The target is an HNH domain-containing protein from an Ignavibacteriales bacterium, possibly a single domain of it: MVNNFEDQKDYDDLTIVEVWRKAIPYKRFELYKKDCYGSIIFFDDYGIKSENGWLIDYIIPAEKGGTDEIQNLQPVHWKNKTKKTILV

The starting design is a 92-residue helical minibinder: DDEDEEEEEERLQQLLYQLDIWQKQIRILEREMAEMMRRFARRRDKSSKEDRREARRRVRRARLLRIELRYIRKERERAEEERKAVRRRKRQ

In silico complex, binder last:
Amino acid sequence: MVNNFEDQKDYDDLTIVEVWRKAIPYKRFELYKKDCYGSIIFFDDYGIKSENGWLIDYIIPAEKGGTDEIQNLQPVHWKNKTKKTILV
Amino acid sequence: DDEDEEEEEERLQQLLYQLDIWQKQIRILEREMAEMMRRFARRRDKSSKEDRREARRRVRRARLLRIELRYIRKERERAEEERKAVRRRKRQ
Repeated sequence: MVNNFEDQKDYDDLTIVEVWRKAIPYKRFELYKKDCYGSIIFFDDYGIKSENGWLIDYIIPAEKGGTDEIQNLQPVHWKNKTKKTILV
Repeated sequence: DDEDEEEEEERLQQLLYQLDIWQKQIRILEREMAEMMRRFARRRDKSSKEDRREARRRVRRARLLRIELRYIRKERERAEEERKAVRRRKRQ
């Protein structure tokens, strides 16, 4: 049901694949990698709330001067994505 | 000298073996994508909103997989060219 997260931008397909290729290699499978927190992510599950689902997150948050450029984007397991904290 | 060339050739053989496994997995995914595209064409006119959302997600996954396949095929081509170069050096 909730597969689109509120702070997830609509990235184009090339950006999604380029961000995925930043992930940490995992053993013998190219379609499984690790995010920077060590969680396993599966290429096919981008934007899906599954066991290995993943999203694009900022390395440096926007409020700390982070940009939207590819250099500042990283793949993260959906449970590891930095939450938007505008409500506290 | 000879040990360094043997290690390089073994590394390239292992890389080519891995790429063959990935290419086989990607061929399976290509078949699944083709099947999904046929299903999407059949269901577009009469599906629910939920079904249409799922279909869009699957179409996007297929597009992402095709982009990644392109990268992997290029990596395989480069690995084959390196293997040929190593073999030429060993014959000297």

The binder's second helix lies across a greasy target patch of Leu14, Ile16, Val17 and Phe43, bordered by the charged Asp13, Arg21 and Asp44. Its first helix reaches the target loop around Phe29 and Glu30. Every structure and binding effect described here is computed, not measured. All swaps are in the binder, and target residues are identified as such.

Trial 1 makes Glu10→Leu + Tyr71→Phe, and predicted binding is improved. Position 10, in the first helix, has no lasting contact before or after. In the second helix, Tyr71 rests on the target's Val17 and Arg21, while Phe71 also reaches Leu14 and Glu18. Without the hydroxyl, the ring probably settles more easily against this partly nonpolar surface, though the swaps are not tested separately. Both carry forward into the running best.

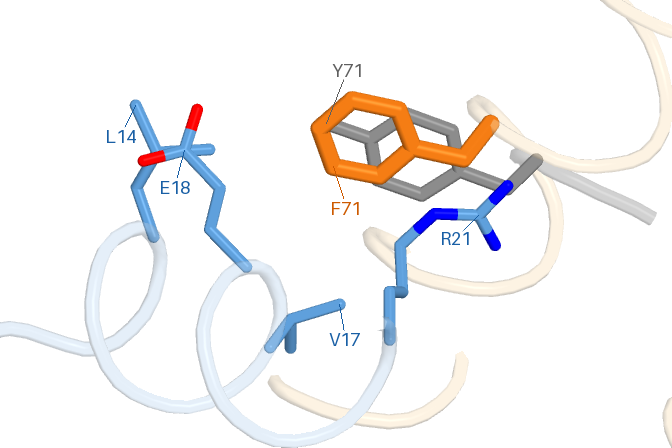
Tyr71→Phe beside target Leu14, Val17, Glu18 and Arg21, with the old side chain gray, the new one orange and target residues blue. Throughout, dashed lines are the polar contacts of just the one model drawn; the text goes by what most predictions agree on, which may be fewer bonds.

Trial 2, Glu32→Ile + Leu64→Gln, has a strongly negative predicted effect. Glu32 makes no steady contact, but Leu64 sits mid-interface against the target's Asp13, Ile16, Val17 and Phe43. Burying a polar amide there is probably costly. The variant cannot be placed reliably on the target, so its new contacts are unknown.

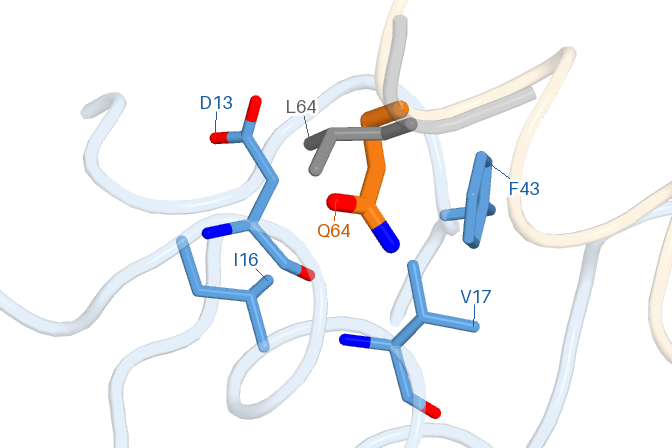
Leu64→Gln with target Asp13, Ile16, Val17 and Phe43.

With Arg60→Gln + Arg61→Ile + Arg63→Asn in trial 3, predicted affinity falls sharply. Arg60 and Arg63 form salt bridges with the target's Asp13, and Arg61 with its Asp44. Arg60 also hydrogen-bonds to the backbone of target Tyr11. No dependable pose emerges, plausibly because neutral replacements give up so much attraction to an acidic surface at once.

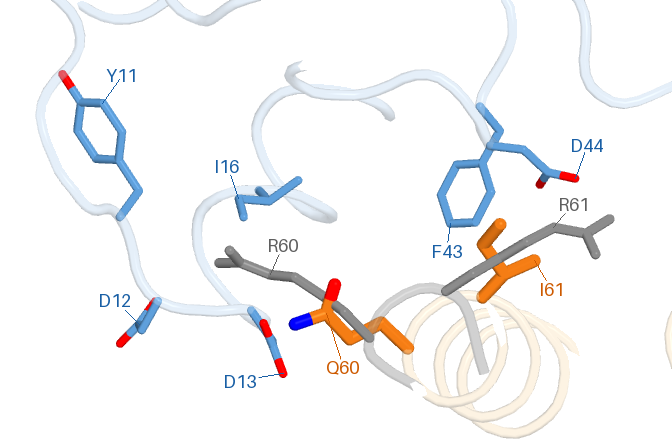
Arg60→Gln and Arg61→Ile near target Tyr11, Asp13 and Asp44.

Trial 4 tries Arg57→Met + Leu64→Ile and comes out far behind in the prediction. Arg57 leans on the target's Ile48, and the variant's placement is uncertain. Isoleucine is as greasy as leucine but branches next to the backbone, so shape may matter at position 64.

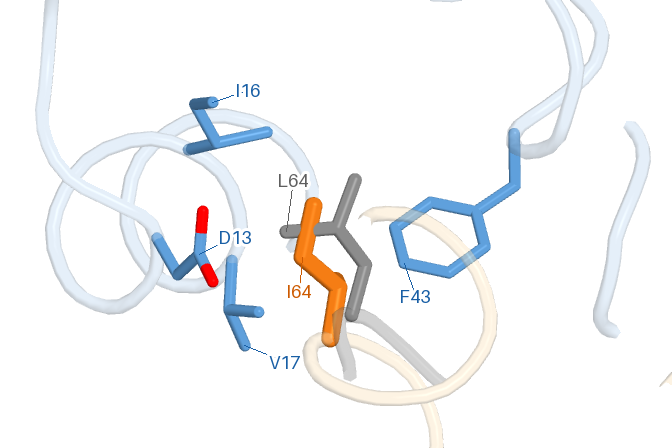
Leu64→Ile with target Asp13, Ile16, Val17 and Phe43.

In trial 5, Arg57→Glu + Glu68→Tyr + Ile72→Leu is predicted to diminish binding greatly. Glu68 lies against the target's Val17 and Phe43 and pairs with its Arg21, which Ile72 only grazes. Tyrosine cannot make that salt bridge, and Glu57 brings negative charge toward an acidic loop. Either could explain why no clear pose forms.

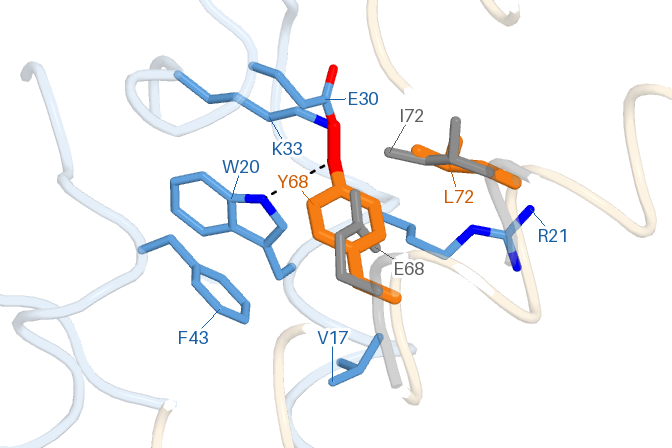
Glu68→Tyr and Ile72→Leu near target Val17, Arg21 and Phe43.

Trial 6 pairs Arg57→His + Leu64→Val, and predicted binding is much reduced. The pose is again unreliable. Valine is shorter than leucine and may leave a gap over the target's Ile16 and Phe43, but this trial cannot separate the two swaps.

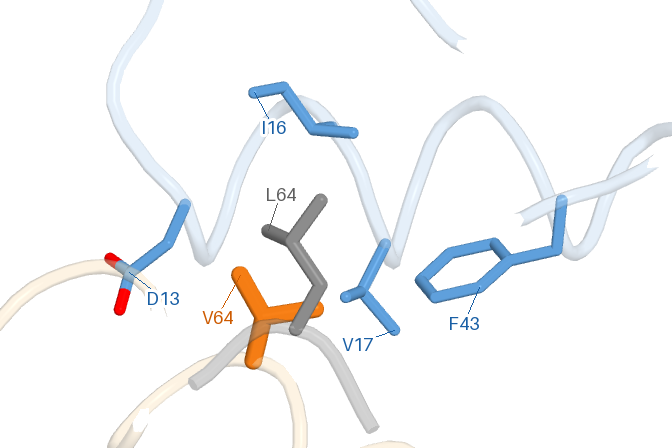
Leu64→Val with target Asp13, Ile16, Val17 and Phe43.

For trial 7's Glu68→Lys + Ile72→Leu + Glu75→Lys, the predicted effect is strongly negative. Both glutamates form salt bridges with the target's Arg21. Lysines would confront it with like charges, a likely reason that the binder finds no settled position.

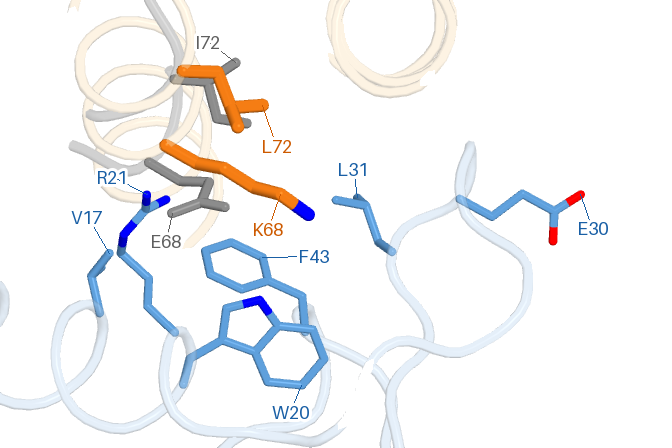
Glu68→Lys and Ile72→Leu near target Val17, Arg21 and Phe43.

Trial 8 combines Arg53→Glu + Leu64→Val, and predicted affinity drops steeply. Arg53 has no regular partner on the target. No pose can be trusted, but suspicion falls mainly on the loss of Leu64's packing.

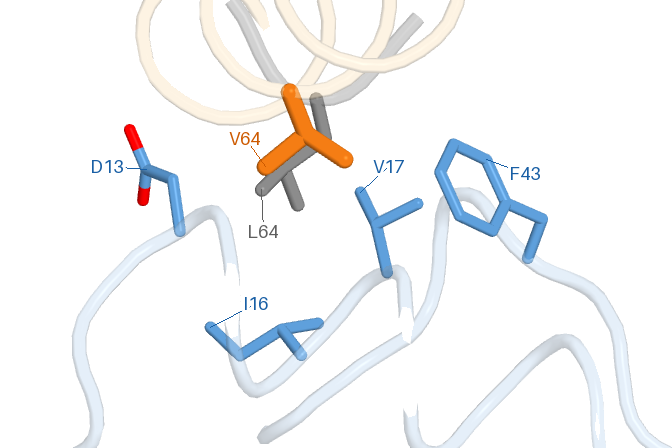
Leu64→Val among target Asp13, Ile16, Val17 and Phe43.

Gln25→Arg + Leu64→Val, in trial 9, lands far behind in the prediction. Gln25, in the first helix, has no steady contact in the running best, and the variant's pose is unresolved. The same result with different companion swaps strengthens the case against valine at 64.

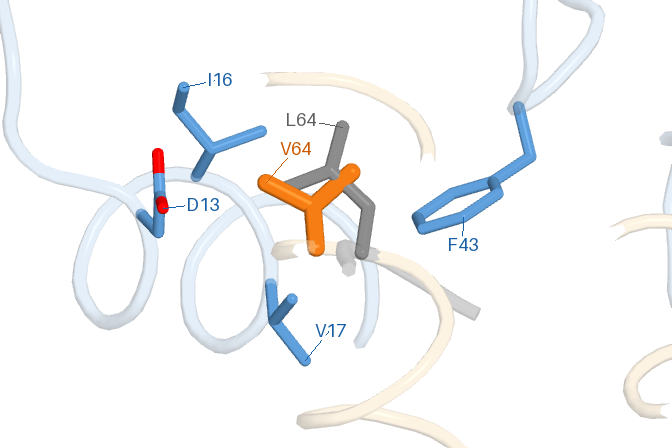
Leu64→Val facing target Asp13, Ile16, Val17 and Phe43.

Trial 10 introduces Lys24→Thr + Arg61→Leu + Ile72→Asp, and predicted binding is greatly reduced. Lys24 and Ile72 contribute little direct contact, whereas Arg61 pairs with the target's Asp44. Leucine, like isoleucine in trial 3, offers that aspartate no polar partner. This may be the cost, though no reliable pose confirms it.

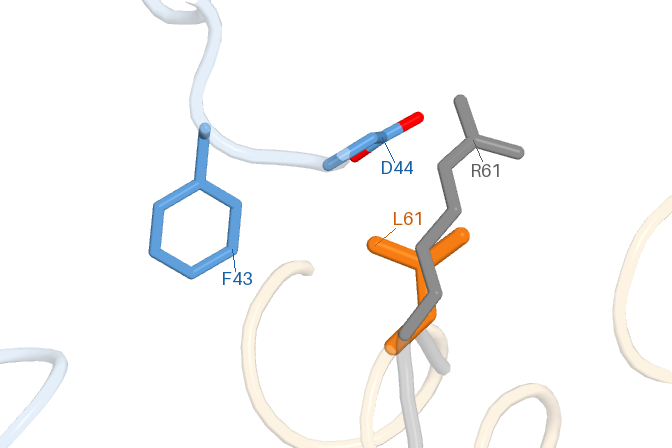
Arg61→Leu beside target Phe43 and Asp44.

Trial 11 makes Tyr17→Arg + Leu29→Tyr in the first helix, leaving predicted binding essentially unchanged. Position 17 loses a faint touch on the target's Arg28. Tyr29 packs against and hydrogen-bonds to target Asp44, where leucine had no steady contact, and the binder's Trp22 gains target Phe43. These added contacts bring no clear benefit, and the running best stays.

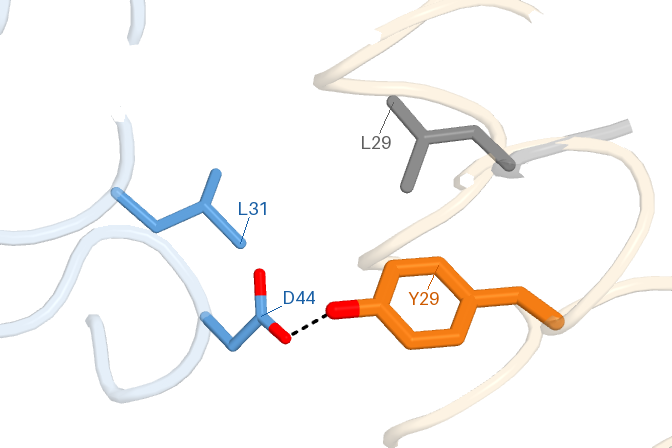
Leu29→Tyr near target Leu31 and Asp44.

In trial 12, Trp22→Leu + Arg57→His + Arg61→Ser is predicted to boost binding greatly. His57 keeps the contact with the target's Ile48 and adds a hydrogen bond to the backbone of its Asp44. Ser61 gives up the salt bridge to Asp44 but also bonds to that backbone. Leu22 brushes target Leu31, where Trp22 had no lasting contact. Nearby, the binder's Ile21 now packs on Leu31, and its Gln25 hydrogen-bonds to Asp44.

The smaller side chains may let both helices settle against the target's loops, although no single swap can be credited. Position 61 evidently can do without a charge, and His57's presence here points to Val64 as the problem in trial 6. All three swaps join the running best.

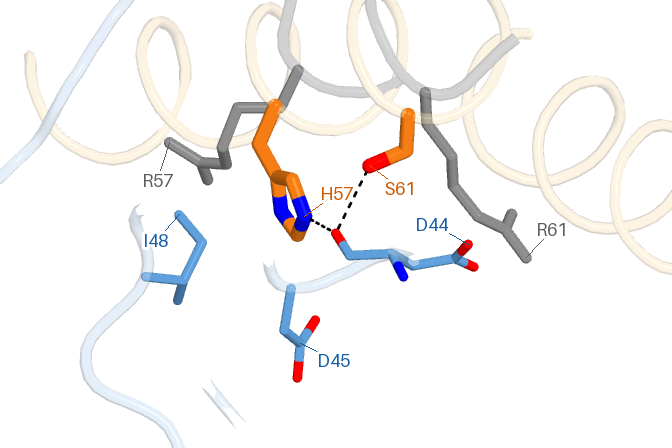
Arg57→His and Arg61→Ser with target Asp44, Asp45 and Ile48.

Trial 13 applies Ile21→Trp + Glu68→Gly + Ile72→Leu, and predicted affinity plunges. The binder's Ile21 rests on target Leu31, where tryptophan may be too bulky. Glycine removes Glu68's packing and its salt bridge to target Arg21, and tends to loosen a helix. The resulting pose is too uncertain to read.

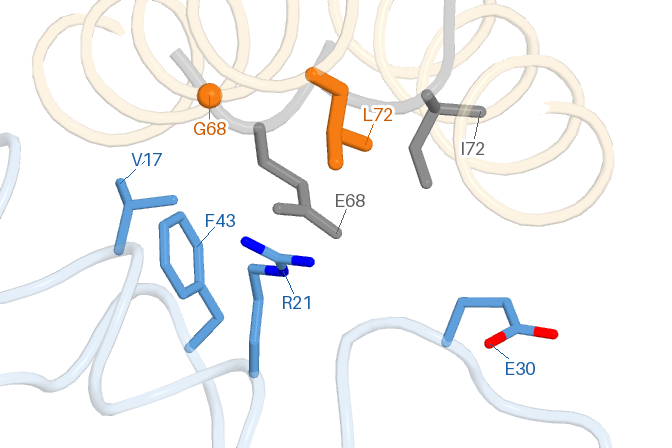
Glu68→Gly and Ile72→Leu near target Val17, Arg21 and Phe43.

With Ile21→Trp + Leu64→Val + Leu65→Asn, trial 14 comes out far behind in the prediction. Both leucines cover the target's Phe43. Shortening one and making the other polar probably undermines the hydrophobic core of the interface, and no credible pose remains.

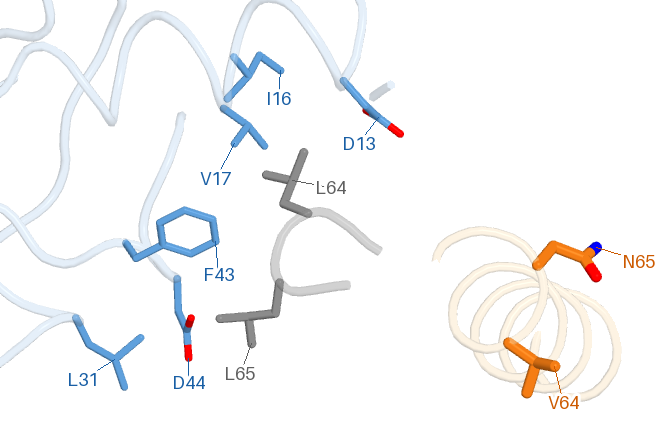
Leu64→Val and Leu65→Asn near target Ile16, Val17 and Phe43.

Trial 15, Gln18→Asp + Leu64→Val, is predicted to diminish binding severely. Gln18 hydrogen-bonds to the target's Glu30, which aspartate would tend to repel. The variant has no dependable placement, suggesting that the improved loop contacts cannot make up for valine at 64.

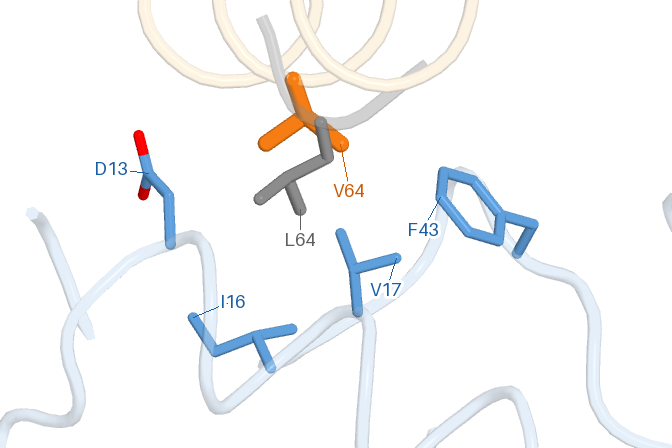
Leu64→Val against target Asp13, Ile16, Val17 and Phe43.

Trial 16 makes Arg11→Asp + Ile21→Trp + Arg66→Lys, and the predicted effect is negative. Positions 11 and 66 have no steady contact either way. Trp21 gives up isoleucine's packing on target Leu31 and only skims the target's Arg28 and Glu30, while the binder's Gln25 loses hold of target Asp44. The large ring may be nudging the first helix out of place.

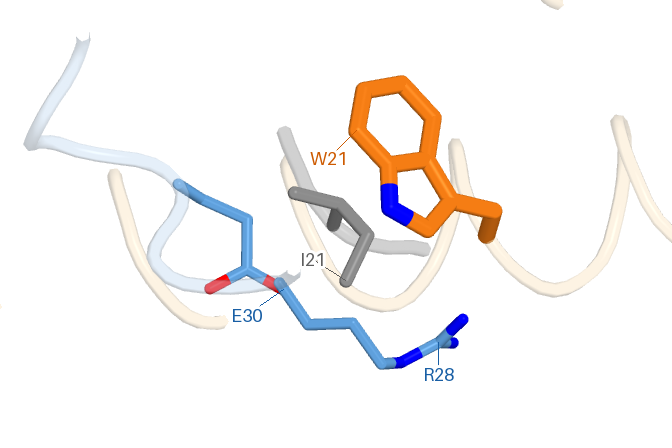
Ile21→Trp near target Arg28 and Glu30.

Under Gln18→Asp + Glu75→Asp in trial 17, predicted affinity falls. Asp75 keeps the salt bridge to target Arg21, but Asp18 loses the hydrogen bond to target Glu30 and rests on its Phe29 instead. The binder's Ile21 and Gln25 both leave target Leu31, and Gln25's hydrogen bond to target Asp44 goes too. Repulsion from Glu30 may be displacing the first helix.

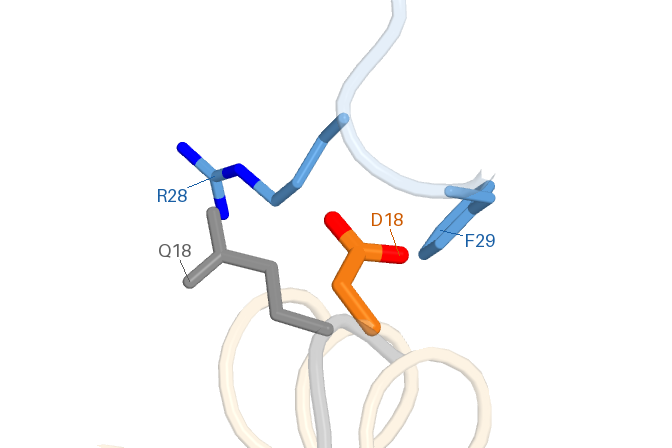
Gln18→Asp near target Arg28 and Phe29.

The best design overall is that of trial 12, far ahead of the start in the prediction and with a confidently modelled interface. It carries Glu10→Leu + Trp22→Leu + Arg57→His + Arg61→Ser + Tyr71→Phe: DDEDEEEEELRLQQLLYQLDILQKQIRILEREMAEMMRRFARRRDKSSKEDRREARHRVRSARLLRIELRFIRKERERAEEERKAVRRRKRQ

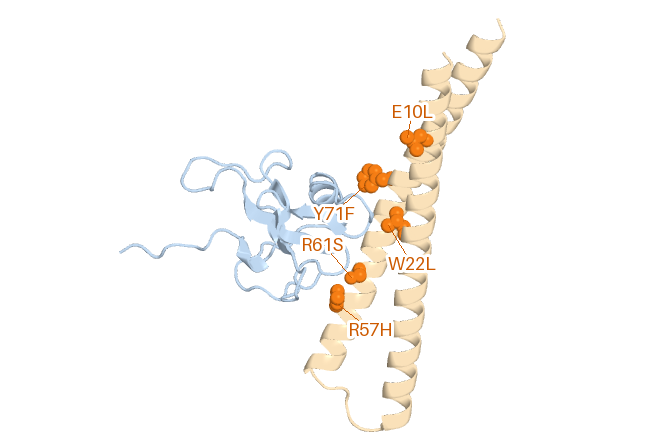
The final complex, with the target pale blue, the binder pale orange and the side chains that differ from the start as orange spheres.

The predictions favor a nonpolar center on the binder's second helix, with Leu64, Leu65, Ile67 and Phe71 covering the target's Leu14, Ile16, Val17 and Phe43. Leucine appears especially important at 64, where every variant with glutamine, isoleucine or valine fares far worse. Around this center they favor complementary charges: binder Arg63 for target Asp13, and binder Glu68 and Glu75 for target Arg21.

At the target's Asp44, they favor compact hydrogen-bonding side chains, with His57 and Ser61 reaching its backbone. On the first helix, they favor Gln18 for target Glu30, Ile21 for target Leu31 and Gln25 for target Asp44. Since every swap is tested in company, the cautions are inferences: avoid reshaping Leu64, putting greasy residues at 61 or a bulky ring at 21, and placing like charges opposite the target's Arg21 or Glu30.